Reading a nanobody interface on thermostable carboxypeptidase 1

The starting design is a 113-residue nanobody set against a helical surface of thermostable carboxypeptidase 1 from Gammaproteobacteria. All structures and binding outcomes here come from computation, not measurement. Numbering runs sequentially along each chain, without an antibody numbering scheme.

Target sequence: MSNKSHYQQLTRTFQRLSRFSHLSAIASWDMFTMMPPGGSTARGEALAELNVLEHQLLTDPKVAQWIAAAGQEDLNDVEQANLREMARRHHQAALLPESLVEAKSLAGSRCEHAWRSQRPANDWQGFAQNLKEVVKYSREEAKLRAEAKGCSPYDALLDIFEPDMTSAQLDVLFADVKTWLPDLLNRAVSKQSHQPLIAPVGPFPTALQRELGLETMSQLGFDFNVGRLDISAHPFCGGVPEDVRITTRYDENELLSALFGVIHETGARPL

Starting nanobody: DVQLQASGGGSVQAGGSLRLSCVASQNLSGFYILGWYRQVPGSQRERVALIHSEATAYAGSVEGRFTISRDNAKNSIYLQMNNLKPEDSAVYYCRAYSNRDYWGQGTQVTVSS

Predicted complex (target, then binder):
């Protein structure tokens, strides 16, 4: 313990951050899936507070001191790699003022909350105003990160959200799906109708599309003991590796749209 | 693509001082870890001093005698070495880390008794 005391302080801090991030991810997922519309303001404020707490913990001056001191400790290769990642995360967080973190979180929550009533009322002008605030703060973040990395704002944001996923990896995933998806689809149609195996013709009931999505996730290696599939207006993958929340949107007249969304989200991981 | 140019080495008597400089070809704010290492031929590189953000840390053998600093306007990091001892003789390398390690070419420090 004594020879790695600063590294162990960092490990404790980053475990706390991981646990708060887990709660943030689930609260965010619930906001888009299960939360009643009347809860949006309170949820948005709670999420903003949690995001600020996470930022404060990560940017505490002790974290920088522990990172420097742990660099002088006798760490094995895995621990050295972890320390480098901790240094990266601290550096990335320290680029952003706390006020920007808070403002971006609140702008996002306001935009989502207002959209629920603005969409049925065809209030596109009101939506556009809220969206402008979200874009404004996202551009400020991208600018700060791009300046520090010496790259375009888009490339800086892409690196944060999909650091380990490439278009080539997605191509491999979809090529694998092509080897078995036609057979799965034909078996589902045959059970339903006892008709000759021909191209499916809609409408495609949402229950059938859900069953195909669940089977596709299983074929891709998804573990339903640590995750679930639900409906949302905007498909996404949320949660953490031990509590995965994948969402999709069904259209009874389109079989493949929801299915390819599920494939994409099953291959992606939350940041 | 990142170049680090180390300088400031030389020969001094024990008890003397030297200041090492390392100039980077790009802004220092893009690096997560900056530091100085040293190596005696046939040995592994030894960590001497590190900077992360504004925090610094030193090897026990140099603490109190060496000071690492940075000048962002000049894209430079420095190592002020005071009260030098013969065991401080080595090639000194600067390091900058972001998504990979960048190393300077080294500068020789020789301390005679």
């Amino acid at each position: 313990m004594s020879n790695k005391s600063h590294y162990q302080q960092l490990t404790r801090t980053f475990q706390r951050l991981s646990r708060f991030s887990h709660l943030s991810a689930i609260a965010s997922w619930d906001m888009f899936t299960m939360m009643p519309p009347g809860g949006s303001t309170a949820r948005g404020e709670a999420l903003a507070e949690l995001n600020v707490l996470e930022h404060q913990l990560l940017t505490d001056p002790k974290v920088a001191q522990w990172i420097a001191a742990a660099g002088q400790e006798d760490l094995n290769d895995v621990e050295q790699a972890n320390l480098r990642e901790m240094a990266r995360r601290h550096h990335q967080a320290a680029l952003l003022p706390e006020s920007l973190v808070e403002a971006k979180s609140l702008a996002g929550s306001r935009c989502e909350h207002a959209w629920r009533s603005q969409r049925p009322a065809n209030d596109w002008q009101g939506f556009a105003q809220n969206l402008k605030e979200v874009v404004k703060y996202s551009r400020e973040e991208a600018k700060l990160r791009a300046e520090a990395k010496g790259c375009s704002p888009y490339d800086a944001l892409l690196d944060i959200f999909e650091p380990d996923m490439t278009s080539a990896q997605l191509d491999v995933l979809f090529a694998d799906v092509k080897t078995w998806l036609p057979d799965l689809l034909n078996r589902a149609v045959s059970k339903q109708s006892h008709q000759p195996l021909i191209a499916p013709v809609g409408p495609f009931p949402t229950a059938l599309q859900r069953e195909l999505g669940l089977e596709t996730m299983s074929q891709l290696g998804f573990d339903f003991n640590v995750g679930r599939l639900d409906i949302s207006a905007h498909p996404f993958c949320g949660g953490v590796p031990e509590d995965v929340r994948i969402t999709t949107r069904y259209d009874e007249n389109e079989l493949l749209s929801a299915l390819f969304g599920v494939i994409h989200e099953t291959g992606a991981r939350p940041l | 693509d990142v170049q680090l140019q180390a300088s400031g080495g030389g020969s001094v008597q024990a008890g003397g001082s030297l200041r090492l400089s390392c100039v980077a070809s790009q802004n220092l704010s893009g690096f997560y870890i900056l530091g100085w290492y040293r190596q005696v031929p046939g040995s592994q590189r030894e960590r001497v001093a590190l900077i992360h953000s504004e925090a610094t840390a030193y090897a026990g053998s140099v603490e109190g005698r060496f000071t690492i600093s940075r000048d962002n306007a000049k894209n430079s990091i420095y190592l002020q070495m005071n009260n030098l001892k013969p065991e401080d003789s080595a090639v000194y390398y600067c390091r900058a880390y972001s998504n990979r390690d960048y190393w300077g070419q080294g500068t020789q420090v020789t301390v005679s008794s």

In CDR1, the binder's Ser29 makes a backbone hydrogen bond to target His91, Tyr32 rests on target Ala87, Arg88 and His91, and Ile33 touches that same alanine. In CDR2, His52 nestles among target Ala64, Ile67, Ala87 and His90, hydrogen bonding to the last. Binder Leu50, Ala55 and Ala57 line the target's surface between Ala64 and Gln72, and framework Arg47 hydrogen bonds to the backbone of target Gly71 and Glu73. In CDR3, Tyr97 leans on target Arg84.

Each round edits the binder and is compared with the parent, the best design up to that point.

Round 1. Problem: What does Leu50→Ile/Tyr58→His in CDR2 do to the design? Solution: Predicted binding is much weaker, so the parent stays. Leu50 lies against target Gly71 and Gln72, whereas isoleucine keeps only Gly71. Position 58 grazes target Gln72 with either ring. Isoleucine branches closer to the backbone and may fill this spot less well, but the two edits cannot be judged separately.

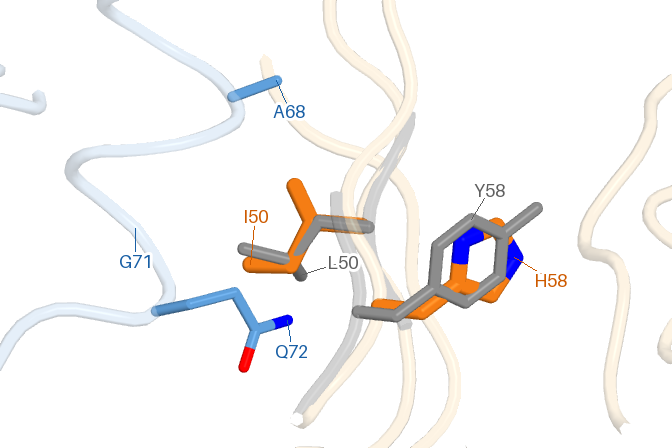
Leu50→Ile/Tyr58→His beside target Ala68, Gly71 and Gln72, with old side chains in gray, new ones in orange and target residues in blue. Each close-up shows one of several predicted models, with close polar atoms joined by dashes; the text follows the consensus of the predictions, so the two can differ.

Round 2. Problem: How does Phe31→Tyr, which adds a hydroxyl in CDR1, fare? Solution: It makes predicted binding much weaker and is dropped. Phenylalanine only brushes target His91, while tyrosine settles against both His91 and Arg88. Binder Asn27 also gains a hydrogen bond to the backbone of target Lys149, and Ile33 reaches target Ile67 and Leu83. However, the bond from binder Ser29 to target His91 disappears. That loss may matter, though the contacts do not readily explain so large a decline.

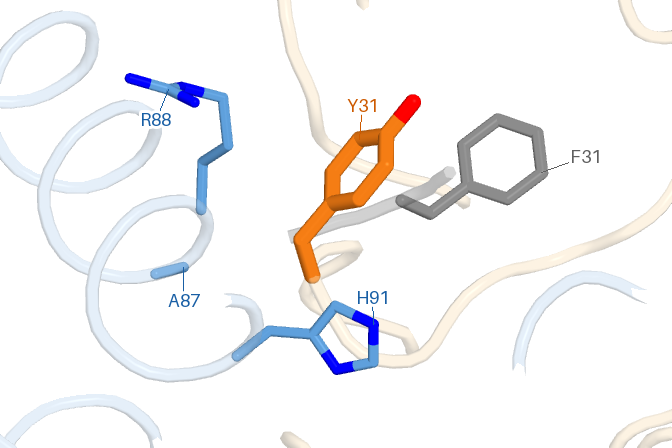
Phe31→Tyr near target Ala87, Arg88 and His91, with the old binder laid onto the new pose.

Round 3. Problem: What follows from His52→Glu/Ala55→Tyr in CDR2? Solution: Much weaker predicted binding rules out the pair. The variant has no reliable placement, so its contacts are unknown. Glutamate may suit the largely nonpolar surroundings of His52 poorly, and tyrosine may be too large where Ala55 meets target Ala64 and Gln65. Either could be responsible.

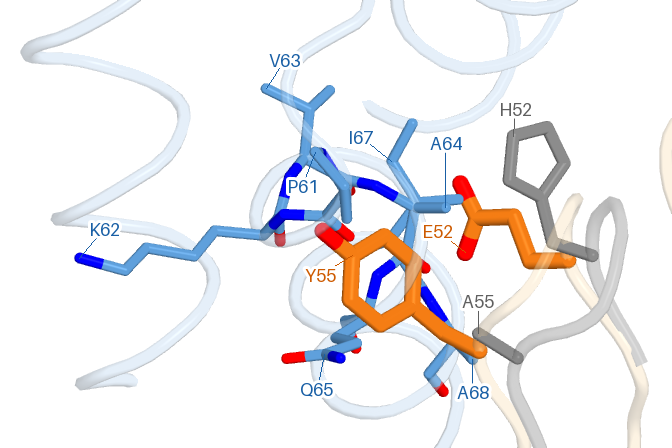
His52→Glu/Ala55→Tyr laid onto the parent's pose, near target Ala64, Gln65, Ile67 and Ala68.

Round 4. Problem: What is the effect of a larger ring in CDR2, Tyr58→Trp? Solution: The parent is retained, because predicted binding is far weaker. Tyr58 has only a glancing contact with target Gln72, yet the tryptophan variant cannot be positioned with confidence. The contacts leave this unexplained; the tyrosine may help shape the binder itself.

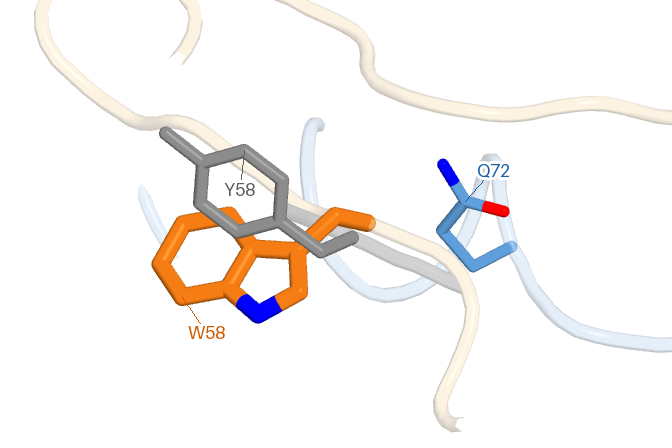
Tyr58→Trp laid onto the parent's pose, beside target Gln72.

Round 5. Problem: How does Tyr32→Phe/Ala59→Trp, spanning CDR1 and CDR2, compare with the parent? Solution: Predicted binding is much weaker, and neither edit is kept. No dependable pose emerges. Phenylalanine removes the hydroxyl from a ring lying on target Ala87, Arg88 and His91, while tryptophan adds bulk where alanine just skims target Gln72. The cost cannot be assigned to one of them.

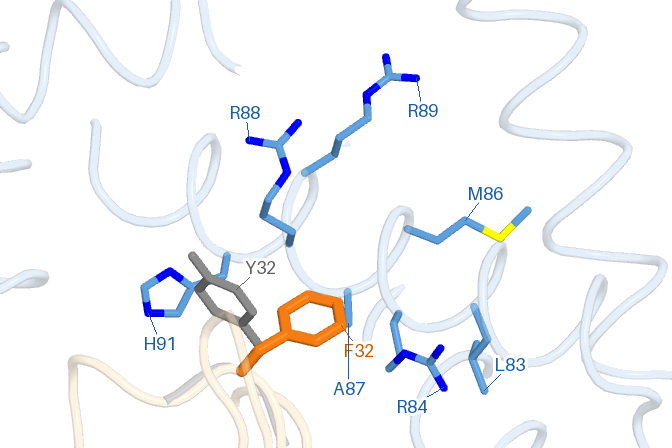
Tyr32→Phe laid onto the parent's pose, near target Ala87, Arg88 and His91.

Round 6. Problem: What happens when Ala59→Gly removes a methyl group from CDR2? Solution: Predicted binding becomes far weaker, leaving the parent in place. The variant's placement is uncertain, which the alanine's faint contact with target Gln72 hardly explains. Since both smaller and larger replacements appear in weaker designs, alanine may support the local backbone shape.

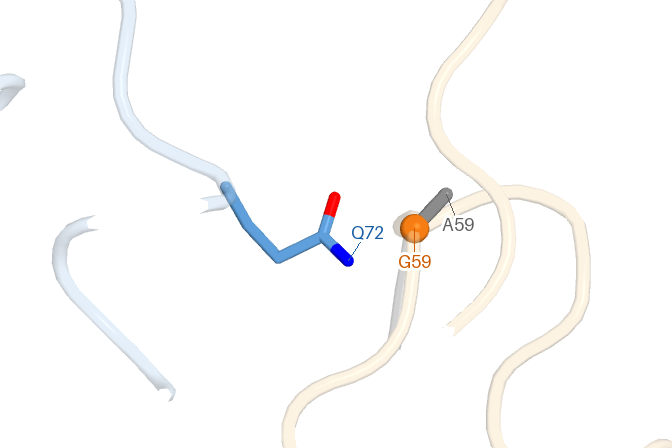
Ala59→Gly laid onto the parent's pose, beside target Gln72.

Round 7. Problem: Where does Gly30→Ile/His52→Lys, in CDR1 and CDR2, take the design? Solution: It leads to much weaker predicted binding and is discarded. Again there is no trustworthy pose. Isoleucine adds a branched side chain where Gly30 lightly touches target His91 and Ala148. Lysine, like glutamate earlier, replaces the His52 ring with a flexible, charged chain. The site may need histidine's combination of packing and hydrogen bonding, but neither replacement is tested alone.

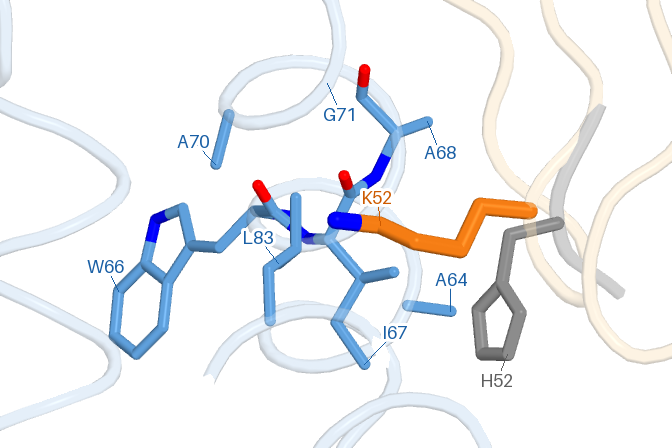
His52→Lys laid onto the parent's pose, near target Ala64, Ile67, Ala68 and Leu83.

Round 8. Problem: What does removing a CDR1 side chain with Ser29→Gly do? Solution: Predicted binding is stronger, and this variant becomes the parent. The hydrogen bond to target His91 survives because it uses the binder's backbone. Binder Ala57 loses its backbone bond to target Gln72, while Gly30 now shares a backbone-to-backbone bond with target Ala148. Glycine's wider range of backbone angles may let CDR1 settle more comfortably.

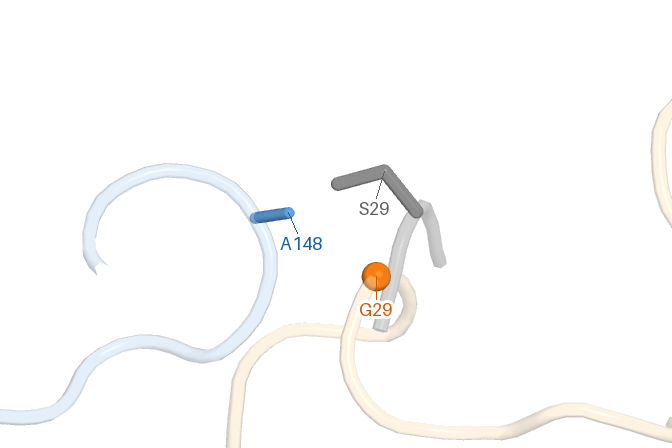
Ser29→Gly with target Ala148.

Round 9. Problem: How does the design respond to Gly30→Asn/Tyr97→Leu in CDR1 and CDR3? Solution: The pair gives stronger predicted binding and is carried forward. In place of glycine's bond to target Ala148, Asn30 packs against target Lys149 and hydrogen bonds to its backbone, a natural role for a short amide. Leu97 still rests on target Arg84, so that contact needs no aromatic ring. Binder Asn27 gains contact with target Lys149, and Ala57 recovers its bond to target Gln72. The credit belongs to the pair.

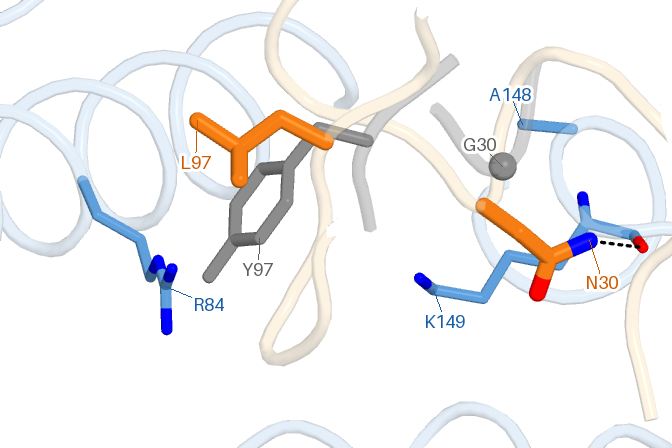
Gly30→Asn/Tyr97→Leu with target Arg84, Ala148 and Lys149.

Round 10. Problem: What comes of placing a positive charge in CDR2 with Leu50→Arg? Solution: Predicted binding is much weaker, so leucine stays. The arginine variant finds no convincing pose. A long, charged chain probably fits poorly where leucine covers target Gly71 and Gln72. Together with the isoleucine round, this suggests that leucine's shape matters as well as its nonpolar character.

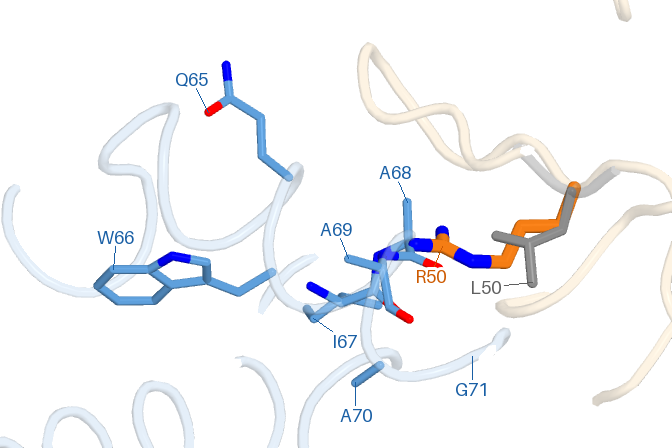
Leu50→Arg laid onto the parent's pose, near target Ile67, Ala68 and Gly71.

Round 11. Problem: What do two acidic edits in CDR1, Asn27→Glu/Asn30→Asp, bring? Solution: They bring weaker predicted binding and are not adopted. Asn27 lies against target Lys149 and Gly150, but Glu27 merely brushes target Glu147. Asp30 still touches target Lys149 without the hydrogen bond to its backbone, and binder Leu50 loses contact with target Gln72. A nearby lysine might seem to invite acids, but a charged aspartate cannot donate a hydrogen bond as asparagine can, which may explain the lost bond.

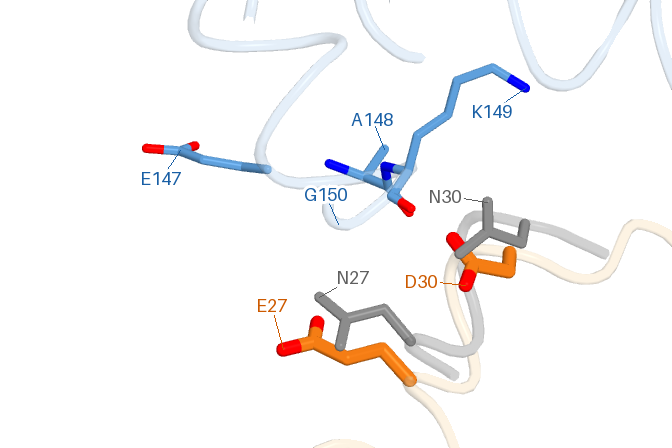
Asn27→Glu/Asn30→Asp with target Glu147, Ala148, Lys149 and Gly150.

Round 12. Problem: How do two aromatic edits in CDR3, Leu97→Phe/Asn99→Tyr, turn out? Solution: With predicted binding far weaker, the parent stands. The variant cannot be placed reliably. In the parent, Leu97 rests on target Arg84, and Asn99 skirts target Arg84, Arg88, Pro163 and Asp164. Position 97 holds a ring in the starting design, so crowding at 99 is a plausible cause, though unproven.

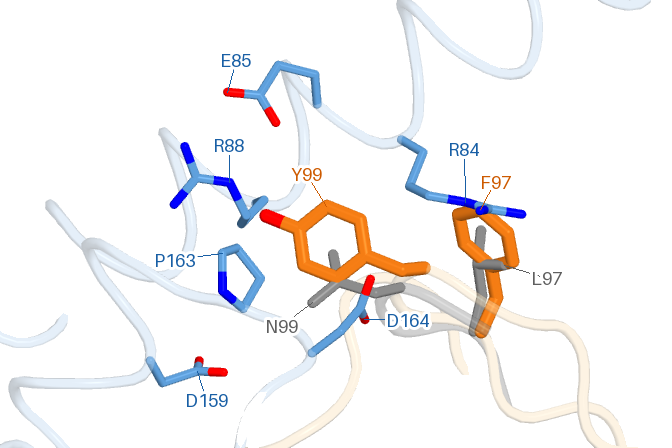
Leu97→Phe/Asn99→Tyr laid onto the parent's pose, near target Arg84, Arg88, Asp159, Pro163 and Asp164.

Round 13. Problem: What does Phe31→Tyr in CDR1 do in the current parent? Solution: Once more predicted binding is much weaker, and phenylalanine is kept. Phe31 still only grazes target His91, and this time the variant has no credible pose. The same result in two backgrounds suggests that the hydroxyl disturbs how CDR1 sits.

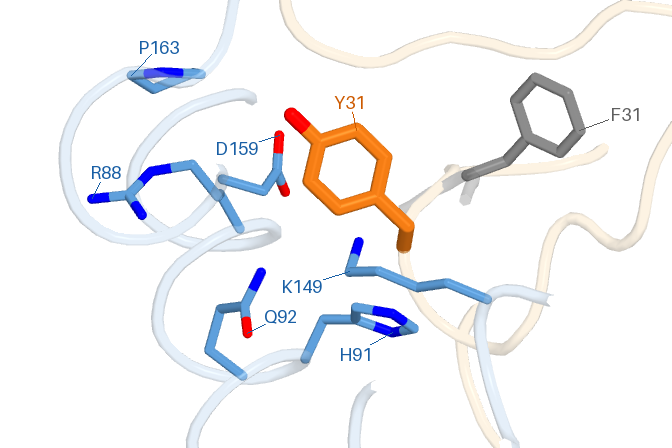
Phe31→Tyr laid onto the parent's pose, near target Arg88, His91, Gln92 and Lys149.

Round 14. Problem: What is the result of Ser98→Gly/Asp101→Glu in CDR3? Solution: Stronger predicted binding makes this the new parent. Position 98 only skims target Arg84 before and after, and neither acid at 101 holds a lasting target contact. The gains lie elsewhere: binder Asn99 hydrogen bonds to target Asp159, Ile33 reaches target Ile67, and Arg47 regains its bond to the backbone of target Glu73. The pair probably acts indirectly, by adjusting the shape of CDR3.

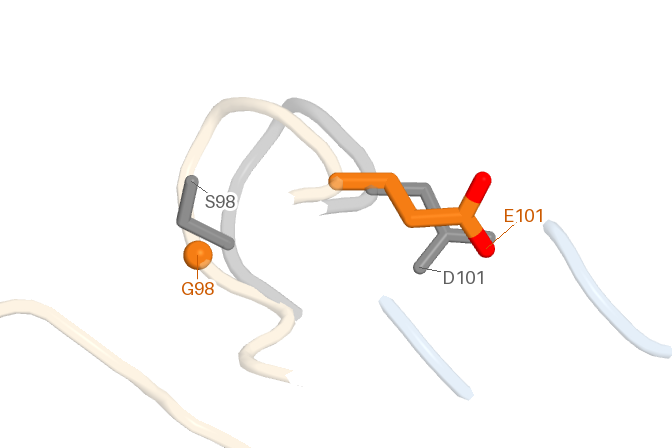
Ser98→Gly/Asp101→Glu, with no target residue close enough to be drawn.

Round 15. Problem: How does Asn27→Asp/Tyr32→Asn in CDR1 measure up? Solution: Predicted binding is much weaker, so the parent is unchanged. Asp27 only brushes target Lys149 and Gly150, where Asn27 packs against the lysine. Asn32 keeps target Ala87 and Arg88 but loses His91, which the longer tyrosine reaches. Binder Gly29 also loses its bond to target His91, and Asn30 lets go of target Lys149. Much of CDR1 appears to loosen, though each edit's share is unknown.

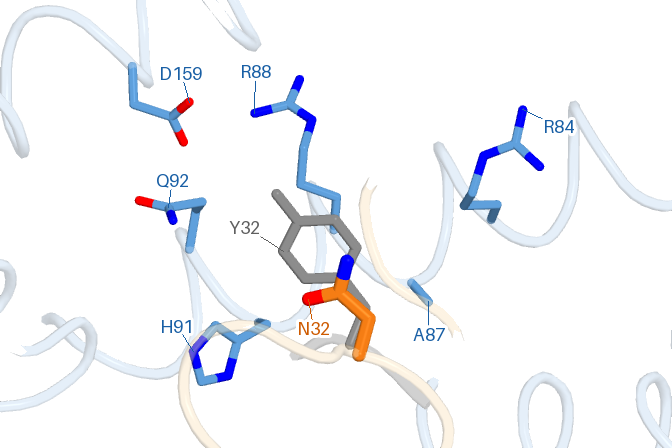
Tyr32→Asn with target Arg84, Ala87, Arg88 and His91.

The best design overall comes from round 14 and carries Ser29→Gly/Gly30→Asn/Tyr97→Leu/Ser98→Gly/Asp101→Glu. Its predicted binding is much stronger than that of the starting design, and its interface is modelled with confidence.

Final nanobody: DVQLQASGGGSVQAGGSLRLSCVASQNLGNFYILGWYRQVPGSQRERVALIHSEATAYAGSVEGRFTISRDNAKNSIYLQMNNLKPEDSAVYYCRALGNREYWGQGTQVTVSS

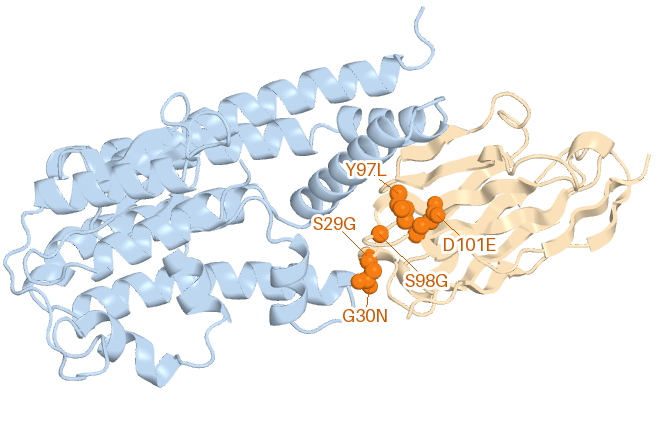
The whole final complex, with the target in pale blue, the binder in pale orange and side chains that differ from the start as orange spheres.

For this target, the predictions favor a CDR1 with glycine at 29, bonded through its backbone to target His91, and neutral amides at 27 and 30 against target Lys149. Tyr32 covers target Ala87, Arg88 and His91, while nonpolar Ile33 meets target Ile67 and Ala87. The favored CDR2 keeps leucine at 50, histidine at 52 for packing and a hydrogen bond to target His90, and small alanines at 55 and 57, with framework Arg47 gripping the backbone of target Gly71 to Glu73. In CDR3, leucine at 97 rests on target Arg84, and Asn99 bonds to target Arg84 and Asp159, accompanied by Gly98 and Glu101.

The predictions argue most directly against tyrosine at binder position 31, arginine at 50, tryptophan at 58 and glycine at 59, so even lightly touching residues deserve care. On the less certain evidence of paired edits, they also disfavor acids at 27 and 30, charged chains at 52, replacing Tyr32, and bulky rings at 55, 59 and 99.